The target, a DUF4279 domain-containing protein from Actinomycetes: MYLRVVSESLQPQEISARLGREADEATAIGSRRRPQSPPRKHATWIRHVRAPGESGRPEDLEPVVLDWGPEFAAALGRLADSKDADVSLVIVQEITDPEDPQQKGVFLRAALLAWLARAGASLDIDQYVYLD

The starting design, a 64-residue minibinder: MRKDHPFIRLIPDKKGNIKVEASVNGKSLDPEEIKDIFKKLGIEKIDYIDFVEFMKEAKKYLYN

The site centers on two target strands. The binder's first strand pairs with the one running from Ser122 to Leu131, while binder residues 47 to 51 follow the target's Lys104 to Leu108. A target helix bearing Leu113, Leu116 and Ala117 lies alongside. Below, residues numbered up to 64 are the binder's, and higher numbers are the target's.

All structures and binding outcomes here are predictions, with no measured affinity behind them. Each variant is compared with the baseline, the leading design at that point, which is initially the starting design.

## Positions 2 and 18

What happens with Arg2 to Lys and Ile18 to Glu? The variant is predicted to bind worse, and its placement on the target is uncertain. Arg2, in the first strand, has no consistent contact, and Ile18, in the second, only grazes the target's Leu113. A charge near that leucine may be costly, but the two replacements cannot be separated.

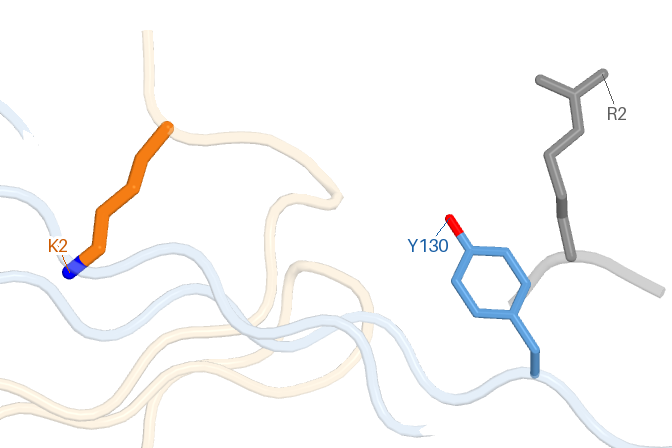
Arg2 to Lys near target Tyr130, overlaid on the baseline pose, with the old side chain gray, the new one orange and target residues blue. In every panel, a dashed line is a polar contact in that particular model; the text counts only contacts that most of the models share.

## Position 10

How does Leu10 to Ala fare? Predicted affinity decreases, and no reliable complex emerges. Leu10 forms a backbone hydrogen bond with the target's Leu123 and rests its side chain against the same residue. Alanine could still make the bond, so the likely loss is hydrophobic contact.

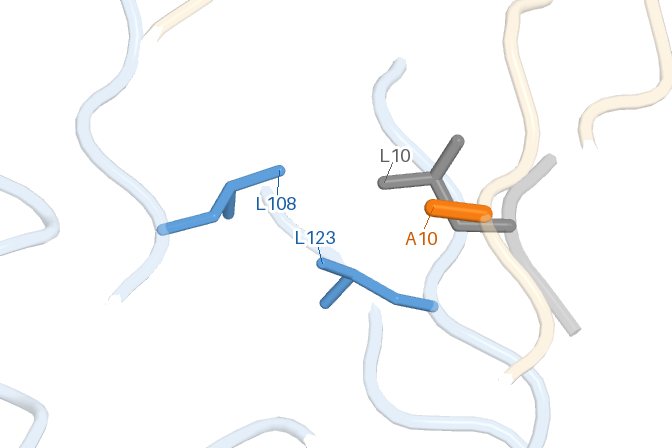
Leu10 to Ala, overlaid on the baseline pose, with target Leu108 and Leu123.

## Position 9

What does Arg9 to Tyr do? It is computed to be unfavorable, leaving the binding mode in doubt. Arg9 lies across the target's Ser122 and Asp124 and forms a salt bridge with the aspartate. Tyrosine offers bulk but no positive charge, which suggests that the charge pairing matters.

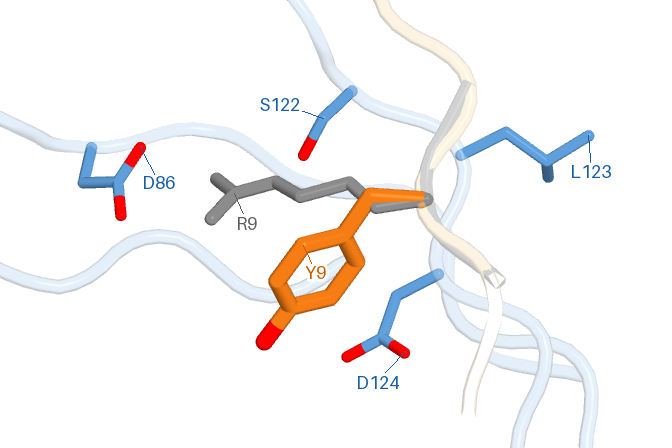
Arg9 to Tyr with target Asp86, Ser122, Leu123 and Asp124.

## Positions 13 and 47

What follows from Asp13 to Asn together with Asp47 to Leu? Predicted affinity falls, and the model cannot place the binder with confidence. Asp13 only brushes the target's Ala117, whereas Asp47, in a loop, hydrogen-bonds to Leu108 backbone to backbone. Aspartate often stabilizes turns, so leucine might disturb this loop, though either replacement could be responsible.

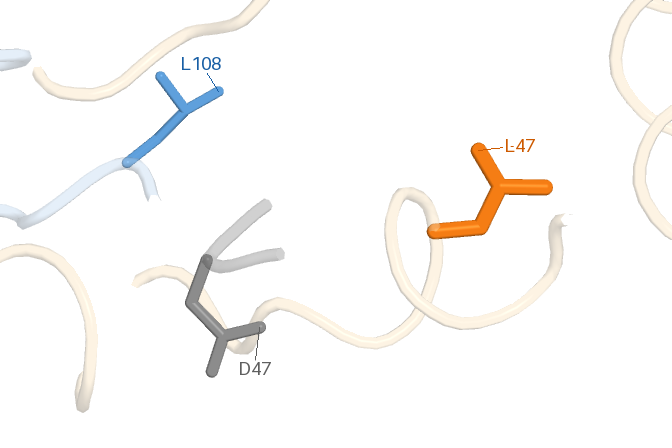
Asp47 to Leu, overlaid on the baseline pose, beside target Leu108.

## Positions 47 and 50

How do Asp47 to Phe and Asp50 to Trp perform together? This variant is predicted to bind worse, with no dependable docking position. Besides altering the loop that meets the target's Leu108, it removes the carboxylate with which Asp50, in the third strand, forms a salt bridge to Lys104. Lost charge and added bulk are both plausible causes.

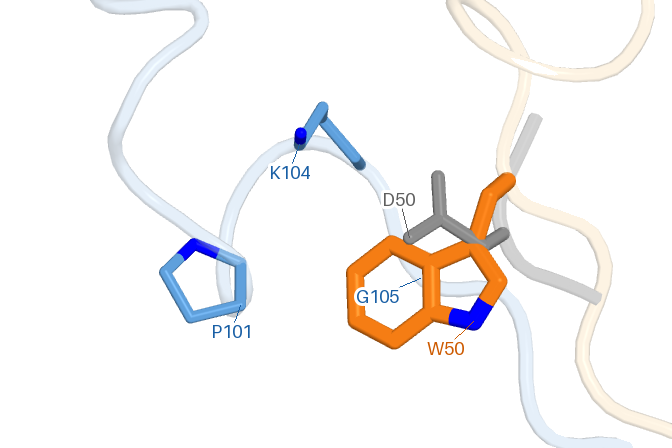
Asp50 to Trp with target Pro101, Lys104 and Gly105.

## Position 50

What about Asp50 to Glu? The replacement is computed to be unfavorable, and the complex becomes uncertain. Glutamate keeps the negative charge that pairs with the target's Lys104 but carries it one carbon farther out. The position therefore seems to depend on aspartate's geometry as well as its charge.

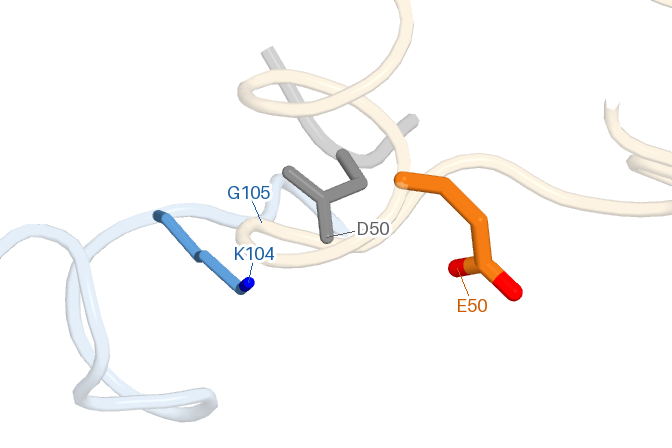
Asp50 to Glu, overlaid on the baseline pose, with target Lys104 and Gly105.

## Position 49

What is the effect of Ile49 to Thr? Predicted affinity decreases, with no trustworthy arrangement of the two chains. Ile49 makes a backbone hydrogen bond to the target's Val106. Threonine is also branched and suits strands, but it is smaller and polar, so it may support this pairing less well in hydrophobic surroundings.

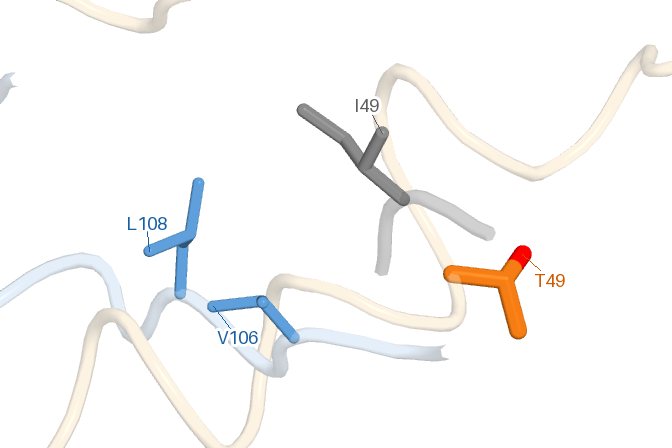
Ile49 to Thr, overlaid on the baseline pose, with target Val106 and Leu108.

## Positions 51 and 52

How does the binder respond to Phe51 to Asp and Val52 to Glu? It is predicted to bind worse, and its position is unresolved. Both residues sit in the second helix. Phe51 touches the target's Ile125 and Gln127 and bonds to the Lys104 backbone, while Val52 meets Ile95, Pro98 and Lys104. Burying two carboxylates on this largely nonpolar surface probably costs more than the nearby lysine can repay.

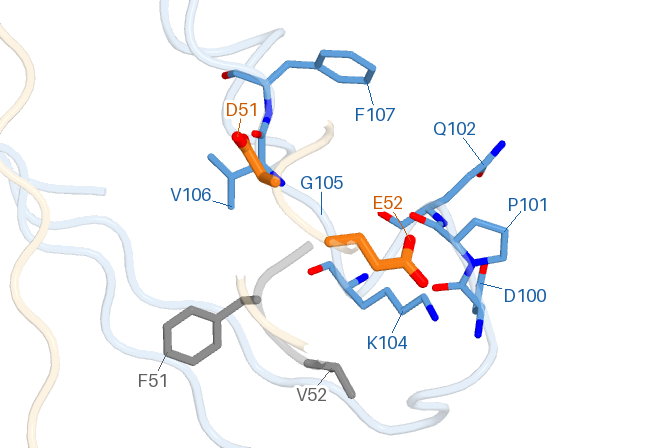
Phe51 to Asp and Val52 to Glu, overlaid on the baseline pose, with target Asp100 to Gln102 and Lys104 to Phe107.

## Positions 49 and 50

What if Ile49 to Thr is combined with Asp50 to Gly? The pair is computed to be unfavorable and yields no convincing complex. Glycine cannot form the salt bridge to the target's Lys104 and may loosen the strand that pairs with Val106. Since the threonine is unfavorable alone, glycine's share is unknown.

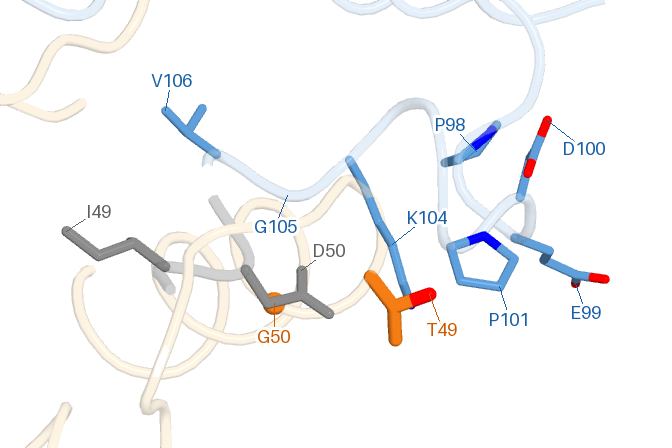
Ile49 to Thr and Asp50 to Gly, overlaid on the baseline pose, with target Pro98 to Pro101 and Lys104 to Val106.

## Position 4

What does Asp4 to Glu bring? Predicted affinity increases, and this variant becomes the baseline. Asp4 has no stable contact, but Glu4 forms a backbone hydrogen bond with the target's Val129 and leans against Leu131. Binder Pro6 also gains contact with Gln127 and Val129, and Phe7 with Asp124. Glutamate suits strands better than aspartate does, which may let the pairing extend toward the binder's N-terminus.

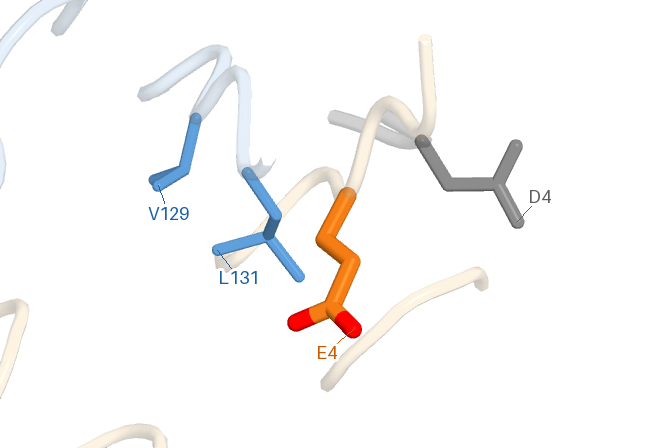
Asp4 to Glu with target Val129 and Leu131, the old binder overlaid on the new pose.

## Positions 13 and 19

How do Asp13 to Asn and Lys19 to Leu fare? The variant is predicted to bind better, and both replacements join Glu4 in the baseline. The contacts do not explain this: residue 13 still just skims the target's Ala117, and residue 19, in the second strand, makes no lasting contact in either form. Neither can be credited alone.

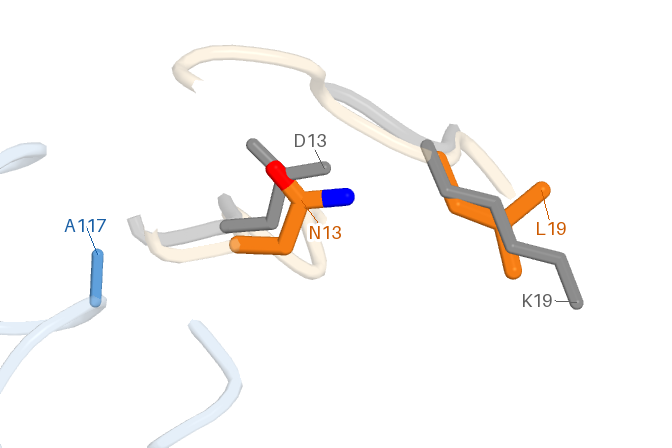
Asp13 to Asn and Lys19 to Leu, with target Ala117.

## Position 47

What comes of Asp47 to Asn? Predicted affinity drops, so the aspartate stays. The backbone bond to the target's Leu108 survives, but binder Ile46 and Ile49 lose touch with that leucine, and Phe7 with Ile125. The two side chains are similar in size, so the carboxylate may help hold the loop in shape. That would also fit the variants with leucine or phenylalanine here.

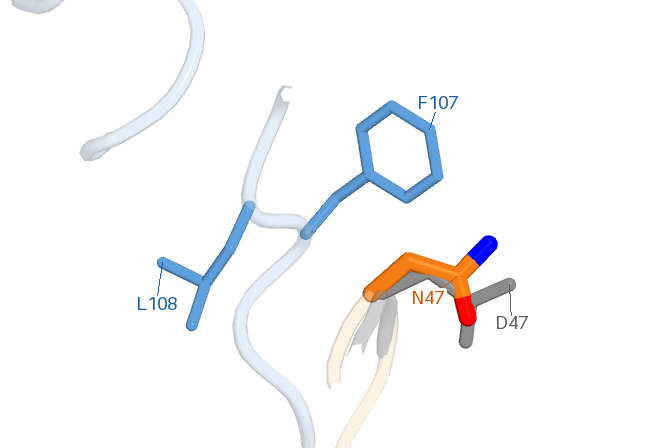
Asp47 to Asn with target Phe107 and Leu108.

## Position 9 again

How does Arg9 to Ala compare? It is computed to be strongly unfavorable, and no credible binding mode remains. Alanine has neither the reach to cover the target's Ser122 and Asp124 nor the charge for the salt bridge. Missing charge is a plausible link with the tyrosine result.

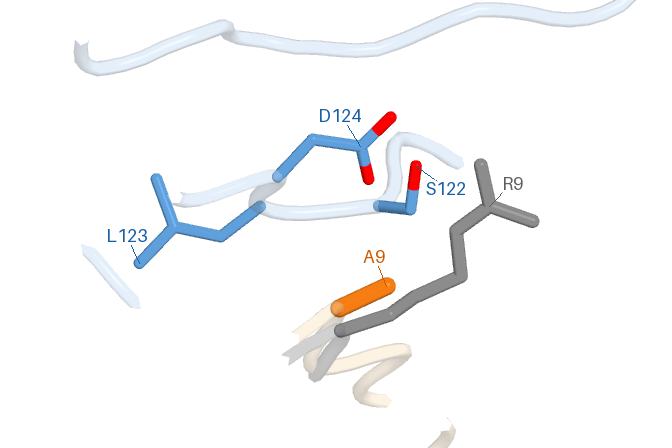
Arg9 to Ala with target Ser122, Leu123 and Asp124.

## Positions 9 and 10

What happens with Arg9 to Val plus Leu10 to Asn? Predicted affinity decreases sharply, and the binder's placement is unreliable. Valine cannot form the salt bridge to the target's Asp124, and asparagine puts a polar amide where leucine meets Leu123. Either could account for the result.

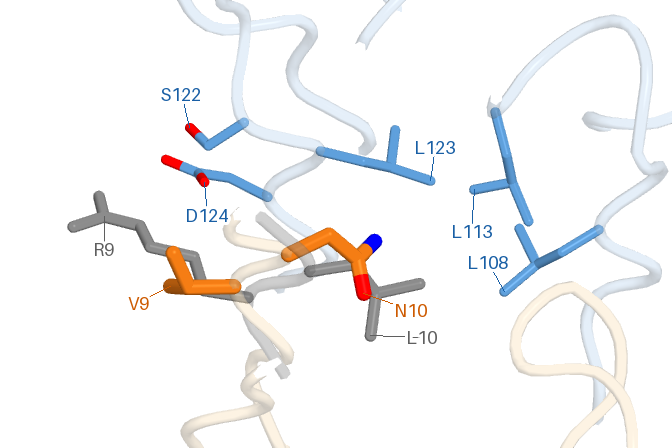
Arg9 to Val and Leu10 to Asn, overlaid on the baseline pose, with target Leu108, Leu113 and Ser122 to Asp124.

## Position 6

What does Pro6 to Val do? The variant is predicted to bind far better and becomes the baseline. Val6 keeps the backbone bond to the target's Gln127 but gives up proline's close contacts with Gln127 and Val129. Elsewhere, binder Val52 gains contact with Ile95, while Phe7 leaves Ile125 and Ile46 leaves Leu108.

These shifts hardly explain so large a gain, and the backbone is a likelier cause. Proline lacks an amide hydrogen and disrupts regular strands, whereas valine favors them.

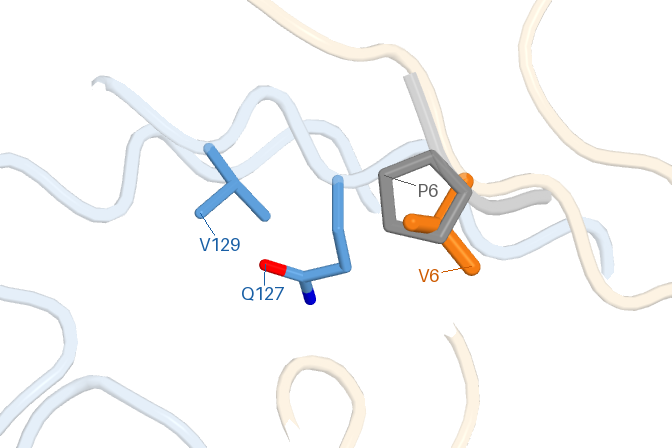
Pro6 to Val with target Gln127 and Val129.

## Positions 8 and 9

How do Ile8 to Phe and Arg9 to Tyr work together? They are computed to be highly unfavorable. Phe8 keeps the backbone bond to the target's Ile125 and adds side-chain contact with it. Tyr9 still covers Ser122 and Asp124, but the salt bridge is gone. Binder His5 also loses contact with Asp126, and Ile49 with Leu108. The earlier tyrosine variant points to position 9, though Phe8 may contribute.

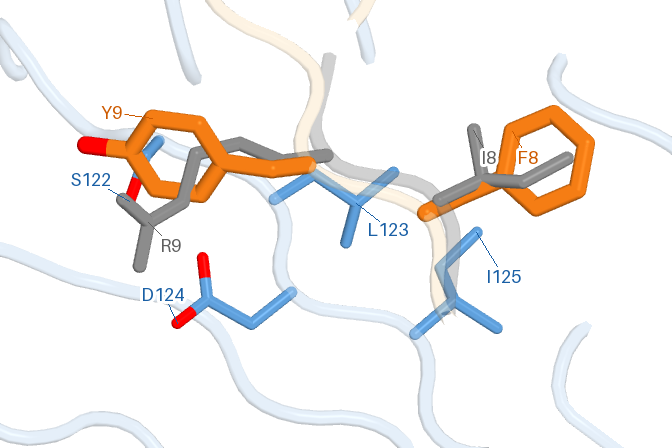
Ile8 to Phe and Arg9 to Tyr with target Ser122 to Ile125.

## Position 48

What is the result of Tyr48 to Ile? Predicted affinity decreases greatly. Tyr48, in the third strand, spans the target's Gly105, Val106 and Phe107, whereas isoleucine reaches only Phe107, and neighboring Ile49 loses Leu108. A broad, flat ring probably fills the space over the glycine in a way that a shorter, branched side chain cannot.

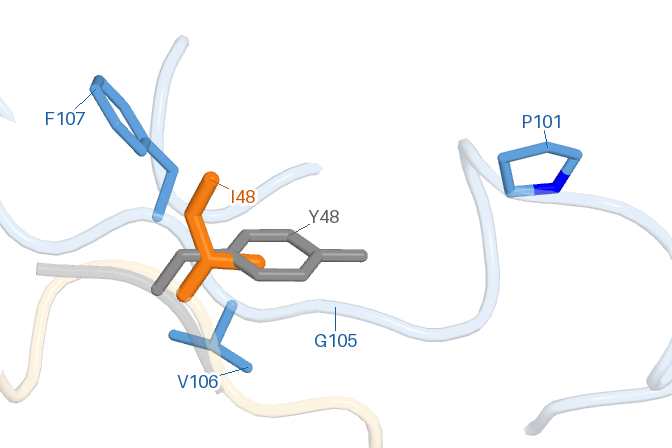
Tyr48 to Ile with target Pro101, Gly105, Val106 and Phe107.

## Positions 3 and 10

What about Lys3 to Asn with Leu10 to Phe? This variant is predicted to bind worse. In the baseline, Lys3 lies against the target's Tyr128 and Tyr130, and the shorter asparagine keeps only Tyr130. Phe10 retains leucine's contacts with Leu108 and Leu123 and adds Ile125.

Binder Lys14 gains a salt bridge to Asp81 and Ile46 regains Leu108, but Tyr48 loses Val106 and Ile49 loses Leu108. The larger ring may crowd the third strand, although the replacement at position 3 could matter as much.

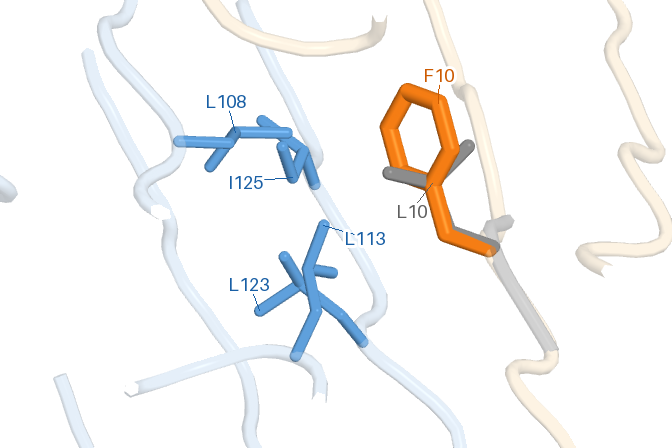
Leu10 to Phe with target Leu108, Leu113, Leu123 and Ile125.

## What the target wants

The best design overall carries Asp4 to Glu, Pro6 to Val, Asp13 to Asn and Lys19 to Leu: MRKEHVFIRLIPNKKGNILVEASVNGKSLDPEEIKDIFKKLGIEKIDYIDFVEFMKEAKKYLYN

It is predicted to bind far better than the starting design, with a confidently modelled interface.

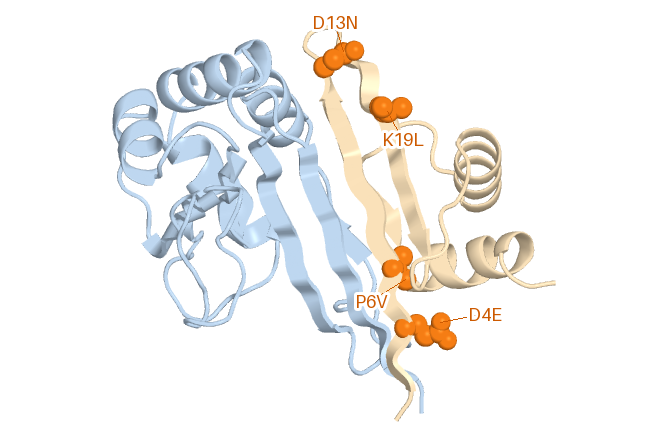
The final complex, with the target pale blue, the binder pale orange and the side chains that differ from the start as orange spheres.

The predictions favor a long, regular first strand, with binder positions 2, 4, 6, 8 and 10 making backbone bonds to the target's Leu131, Val129, Gln127, Ile125 and Leu123. Strand-friendly side chains suit it, notably glutamate at 4 and valine at 6. Position 9 favors arginine opposite Asp124, and position 10 a medium-sized hydrophobic residue such as leucine.

Along the target's Lys104 to Leu108, the predictions favor aspartate at 47, a broad aromatic ring at 48, hydrophobic isoleucine at 49 and a short acidic side chain at 50 facing Lys104. Nonpolar residues appear to suit 51 and 52, though these are tested only as a pair.

They argue against proline at 6, loss of the positive charge at 9, smaller side chains at 10, 48 or 49, and a pair of acids at 51 and 52. Even conservative replacements at 47 and 50 are computed to be unfavorable. Added bulk is also suspect if it comes at the expense of the contact between binder Ile49 and target Leu108, whose loss repeatedly accompanies lower predicted affinity.